The target is a DUF6314 domain-containing protein from Alphaproteobacteria.

Target sequence: MSVLDRFEGRWALKRDIFDLDSNWTGKLVGEAVFRRVGDWLELNERGTLKFAGLQAMEATRRYLWTSRDGLIDVHFDDERFFHRFDPSLPVAEASHLCEADLYDVRYVFDDADHWRAEWRVVGPRKDYRMVSRHSR

Starting nanobody, numbered sequentially rather than by an antibody scheme: QVQLQESGGGLVQAGGSLRLSCAASGFTVVNSNMGWYRQAPGKEREFVAAIFSDGWRLYADSVKGRFTISRDNAKNTVYLQMNSLKPEDTAVYYCAASTTRFGREWIYWGQGTQVTVSS

Structure prediction before any mutation:
Amino acid sequence: MSVLDRFEGRWALKRDIFDLDSNWTGKLVGEAVFRRVGDWLELNERGTLKFAGLQAMEATRRYLWTSRDGLIDVHFDDERFFHRFDPSLPVAEASHLCEADLYDVRYVFDDADHWRAEWRVVGPRKDYRMVSRHSR
Amino acid sequence: QVQLQESGGGLVQAGGSLRLSCAASGFTVVNSNMGWYRQAPGKEREFVAAIFSDGWRLYADSVKGRFTISRDNAKNTVYLQMNSLKPEDTAVYYCAASTTRFGREWIYWGQGTQVTVSS
């Protein structure tokens, strides 16, 4: 019985990307699959990414989730710690500083089958927002 | 000083596999956007794959399902695993790096490594 259990399985994924430095916008349509692998809950994203005026590309991303004391720790696919959030809150916020880049996220849990992660990333050479909507 | 050194190219039969490496110095690959491009004789350089600092991986349609980009942070190296190779994959493969996020400004380029796929 873990806070991770509610995420396990397959989710439809829609992501909007707004790169404020270059004024690019993009959309990803695909899926996010959470699967138990050892002590991790492995998140695998896969979809088709379209930026305006460009050919569609396949996009993938892998994170590793684990829980500690009722909180969720999110790690990059190389196991480096990324951020921690409280999945019991209707809105959970977290931040991660990577050198001079600040990654801010808000997790919004509308109900058991609909949730989103809202990202803002700001640094000397970065300024973008992403909204990842999960449904099932 | 930024340098990118590709290796791992060669001659391989169709259906075979190769793994390209791109060793980087002067910056860290984990905090950078890294990519592979290729150029066949008489053609324009085309995008193959990229791995972004936030963990995204992108693939051109022509290689999806066959190629996998990865990185080894301890070795400061990016890899392109190329499986199920076809004669149309024959090209010089170039490693590229950028410190800008989703932009297409690839600032640094390697010298290239030749991949030849025989039928």

All structures, and the effect of each edit, are inferred from computational predictions rather than measured.

The first variant is G55W in CDR2, where the glycine only grazes target T60 and R61. The edit is predicted to be neutral, so the starting design remains the incumbent. The tryptophan lies against target F76, D77 and D78. There is apparently room for a large side chain here, but filling it brings no clear benefit.

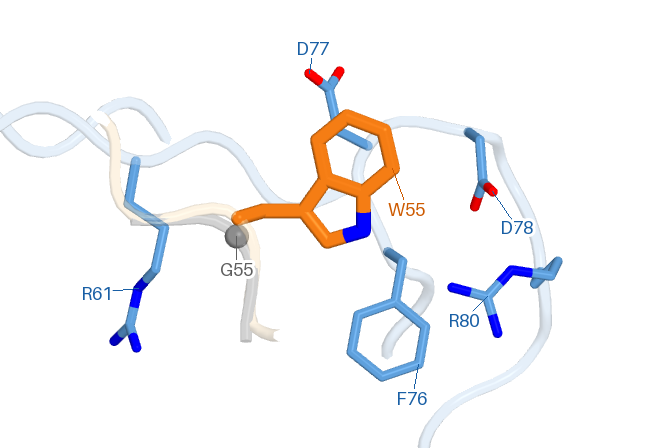
G55W beside target R61, F76, D77, D78 and R80, with the old side chain gray, the new one orange and target residues blue. In every panel, a dashed line is a polar contact in that particular model; a bond that most other predictions lack is treated as absent in the text.

Y59L changes a CDR2 residue whose backbone hydrogen-bonds to the backbone of target E58. Predicted binding is essentially unchanged, and the tyrosine stays. Leucine makes the same bond, which probably explains the tolerance: pairing with a target strand through the main chain need not depend much on the side chain.

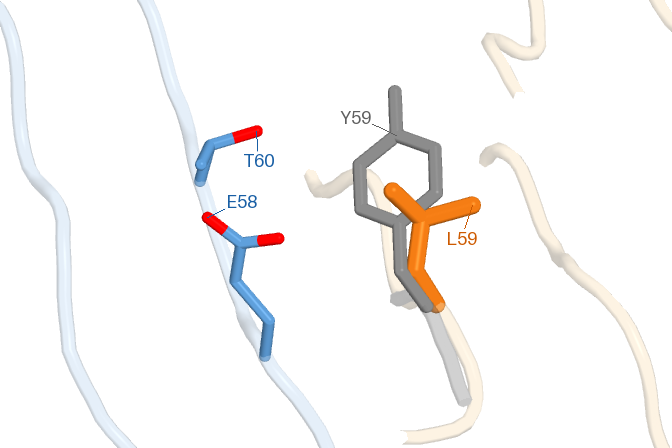
Y59L next to target E58 and T60.

W56L shrinks a CDR2 tryptophan that spreads over target R15, I17, L49, R61 and M130. This is expected to enhance affinity, and the variant becomes the incumbent. Leucine only brushes target A59, T60 and R61, while binder D54 gains a salt bridge to R61 and loses its hydrogen bond to target Y128. The bulky indole may have kept the arginine from pairing with D54. A residue with extensive contacts can still be a poor fit.

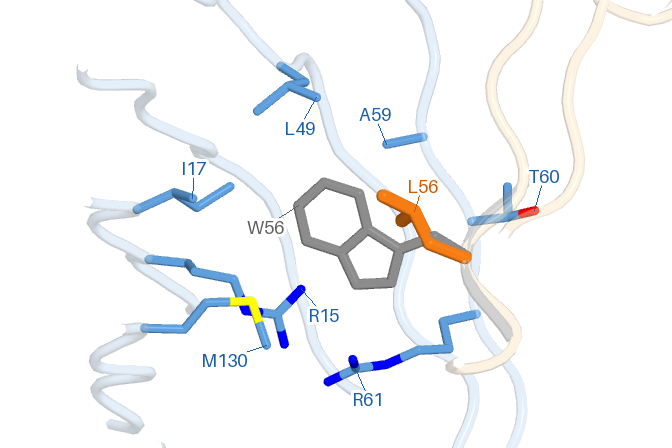
W56L among target R15, I17, L49, R61 and M130.

R101N/R104N removes two positive charges from CDR3, where R101 rests against target D19 and R104 against target W24. Predicted affinity is about the same, so neither edit is kept. N101 contacts target K126 and hydrogen-bonds to target Y128, and N104 still meets W24. The arginines seem replaceable as a pair, although opposing effects could be cancelling.

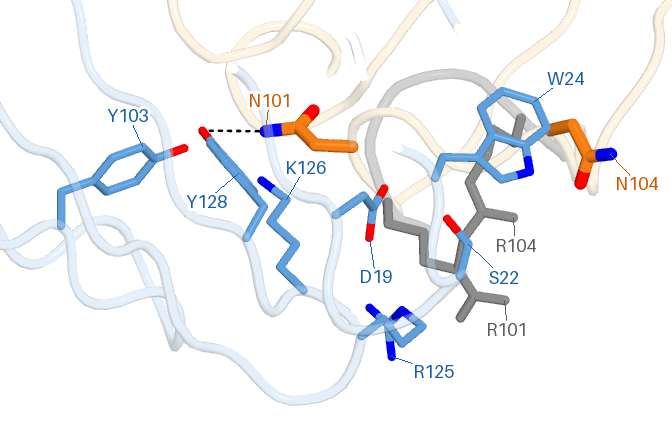
R101N/R104N with target D19, W24, K126 and Y128.

G55N/F102W alters the glycine near target T60 and R61 together with a CDR3 phenylalanine that touches target I17. The pair is predicted to destabilize the complex severely and is dropped. N55 contacts target F76 and hydrogen-bonds to D77, W102 lies against target I17, D19 and F51, and binder R101 ends up near target R61. Repulsion between those arginines could contribute, but the loss cannot be assigned to either edit alone.

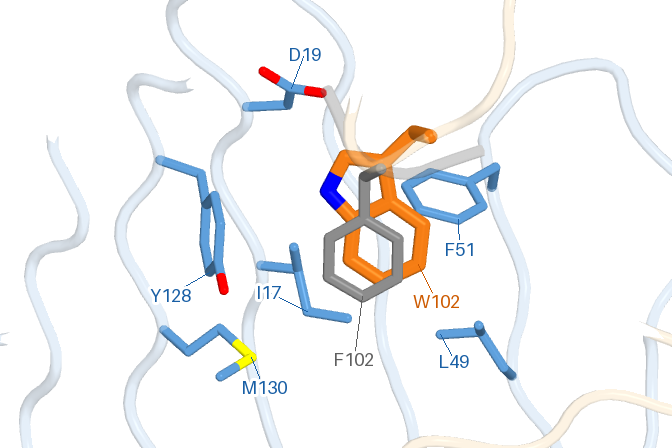
F102W among target I17, D19, L49, F51 and Y128.

In V30Y/T99E, the original CDR1 valine scarcely reaches target R80, and the CDR3 threonine leans on target R125. The combination is predicted to be neutral, leaving the incumbent in place. Y30 contacts target R80 and C98 and hydrogen-bonds to target E99, while the binder's new glutamate forms a salt bridge with R125. Binder T28 and N31 gain contacts too. The contacts do not explain why so many additions achieve so little.

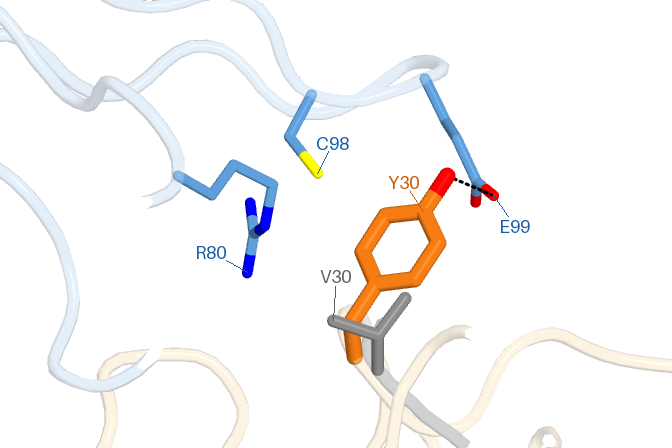
V30Y beside target R80, C98 and E99.

R101S on its own replaces the arginine lying against target D19. Predicted affinity is higher, and the edit joins W56L in the incumbent. The serine hydrogen-bonds to the backbone of target D127 and sits against Y128. A small hydroxyl may fit this strand better than a long, flexible cation. Charge removal may not be the whole story, since asparagine here gave no gain when paired with R104N.

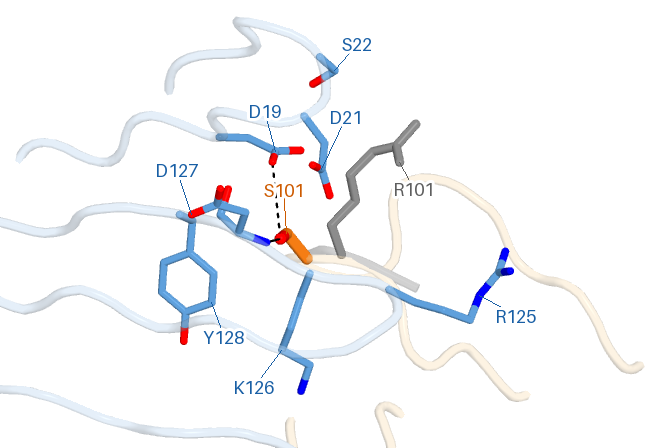
R101S with target D19, K126, D127 and Y128.

N31S shortens a CDR1 asparagine that contacts target C98 and hydrogen-bonds to target E99. Predicted binding is unchanged, and the edit is not carried forward. Serine preserves the bond to E99 and adds one from its backbone to target K126. Elsewhere, binder T28 reaches target E99 and binder F102 reaches target M130. Either small polar residue seems adequate at position 31.

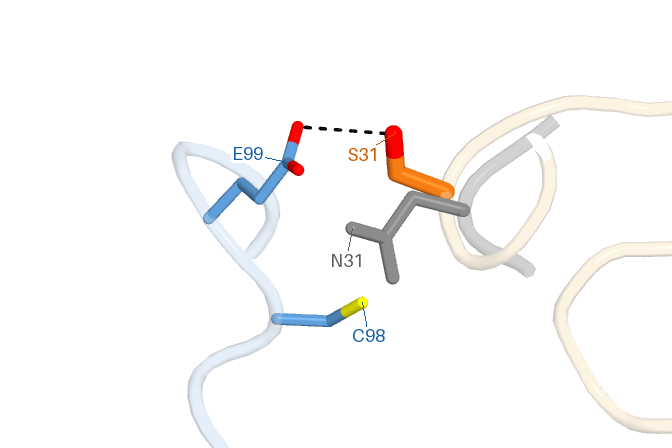
N31S next to target C98 and E99.

N31Y/S53P replaces that same asparagine along with a CDR2 serine that hydrogen-bonds to target Y103 and K126. Together they are predicted to be beneficial, and both enter the incumbent. Y31 lies against target C98 and E99 without the hydrogen bond, P53 only skims target F76, C98, Y103 and K126, and binder T99 eases away from target R125. Lost contacts hardly explain a gain. One possibility is that proline, by restricting the backbone, holds CDR2 in a shape that suits the site.

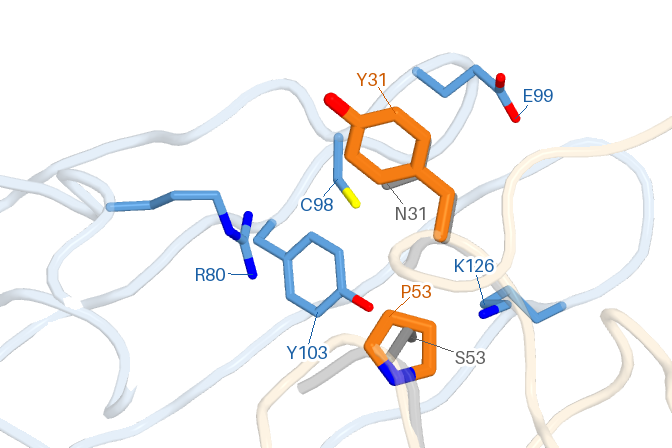
N31Y/S53P with target C98, E99, Y103 and K126.

Y31N takes the tyrosine off target C98 and E99 while leaving P53 in place. The reversion is predicted to be neutral, so the incumbent keeps Y31. Asparagine recovers its hydrogen bond to E99 to no evident advantage. Because this variant separates the previous pair, it points to S53P as the main source of that improvement.

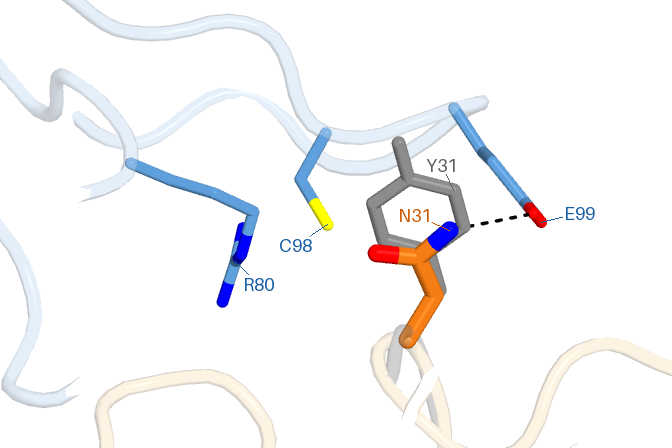
Y31N beside target R80, C98 and E99.

F102Y adds a hydroxyl to a ring that now nestles among target I17, F51 and Y128. Predicted affinity stays about level, and phenylalanine is retained. Tyrosine keeps the same partners, with added contacts from binder L56 to target R61 and binder S101 to target Y128. The shared aromatic ring probably does the work on this largely hydrophobic patch.

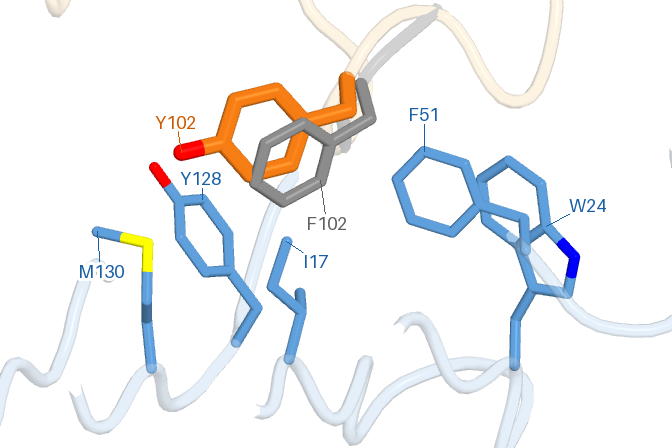
F102Y among target I17, W24, F51, Y128 and M130.

T99Q lengthens a CDR3 residue that has only glancing contact with target R125 and K126. No real change in affinity is expected, and the incumbent stands. Glutamine remains just as loosely engaged with both, suggesting that this side chain contributes little.

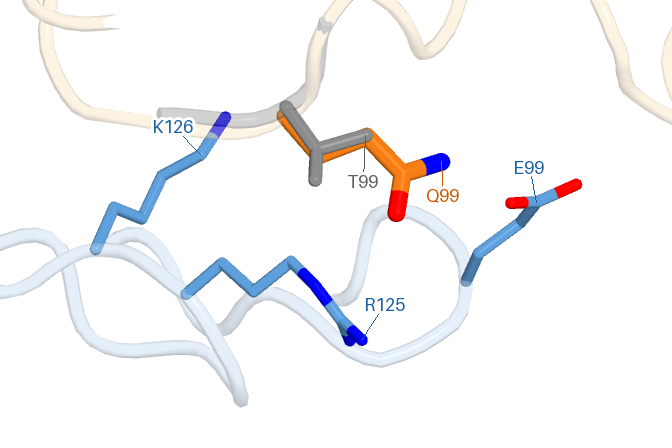
Binder T99Q near target E99, R125 and K126.

P53R/L58I changes two CDR2 residues: the proline lightly touching target F76, C98, Y103 and K126, and a leucine seated on target L49, M57 and A59. Predicted binding is greatly reduced, and the variant is discarded. R53 forms salt bridges with target E99 and D101 but also approaches the positive K126. I58 no longer reaches L49, and binder S101 loses the hydrogen bond it makes to target D19 in the incumbent. Repulsion, a looser loop and poorer hydrophobic packing are all plausible causes that this pair cannot separate.

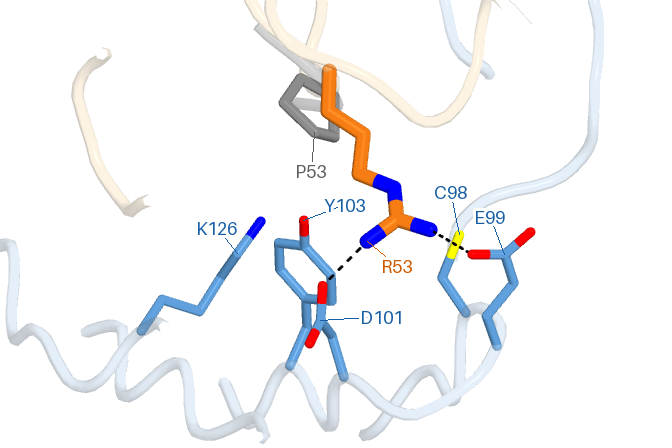
P53R with target C98, E99, D101, Y103 and K126.

T99K puts a positive charge in place of the threonine at the fringe of target R125 and K126. The edit is predicted to be neutral and is not kept. Lysine makes a salt bridge with target E99, lies along R125 and hydrogen-bonds through its backbone to K126. Salt bridges of either polarity have now brought no gain at this position, perhaps because they only repay the cost of taking charged groups out of water.

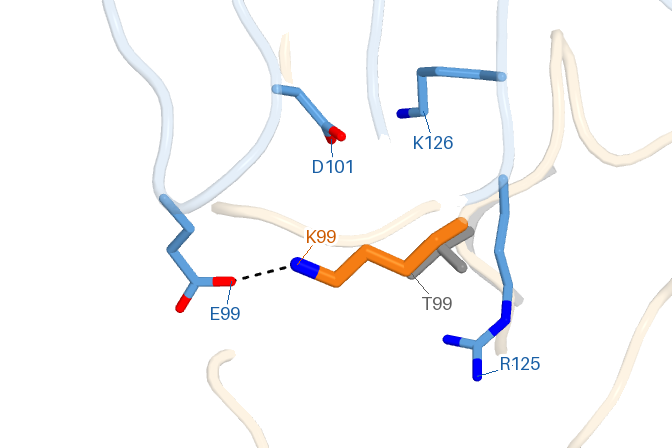
Binder T99K near target E99, D101, R125 and K126.

D54F/L58W replaces the aspartate that pairs with target R61 and bonds through its backbone to target Y63, plus the leucine on target L49, M57 and A59. Predicted affinity is far lower, so both edits are rejected. F54 keeps the backbone bond and meets target Y103 and Y128, but the salt bridge is gone. W58 retains the leucine's partners and adds target F51. Leaving R61 without its partner may be costly, or the tryptophan may crowd its site; neither edit is tested alone.

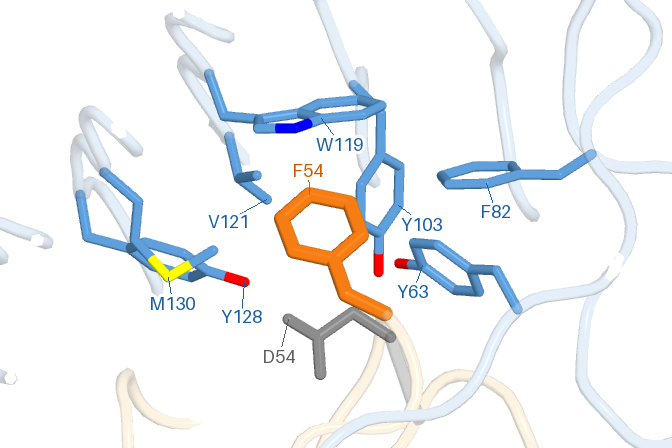
D54F among target Y63, Y103, W119, Y128 and M130.

The best design overall carries N31Y/S53P/W56L/R101S, and its predicted binding is much improved over the start, with a confidently modelled interface.

Final sequence: QVQLQESGGGLVQAGGSLRLSCAASGFTVVYSNMGWYRQAPGKEREFVAAIFPDGLRLYADSVKGRFTISRDNAKNTVYLQMNSLKPEDTAVYYCAASTTSFGREWIYWGQGTQVTVSS

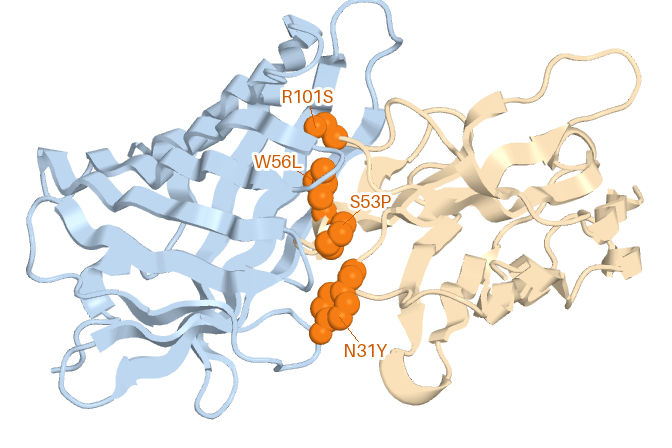
The final complex, with the target pale blue, the binder pale orange and the side chains that differ from the start as orange spheres.

The predictions favor a binder anchored by CDR2. Its R57 and Y59 pair backbone to backbone with target T60 and E58, R57 forms a salt bridge with target D77, and an acidic residue at 54 meets target R61. Binder L58 covers the hydrophobic patch of target L49, M57 and A59, with framework F47 also on M57. Around these, the models prefer proline to serine at 53 and leucine to tryptophan at 56, even though both preferred residues touch the target less.

In CDR3, they favor a small polar serine at 101 and phenylalanine or tyrosine at 102, facing target I17, F51 and Y128. Binder positions 31, 59 and 99 accept the alternatives tried, and extra hydrogen bonds or salt bridges at 31 and 99 bring no predicted reward.

The combinations to avoid are G55N/F102W, P53R/L58I and D54F/L58W. Although the individual culprits are unresolved, these predictions argue for preserving binder D54 and L58 and for keeping added positive charge away from target R61 and K126.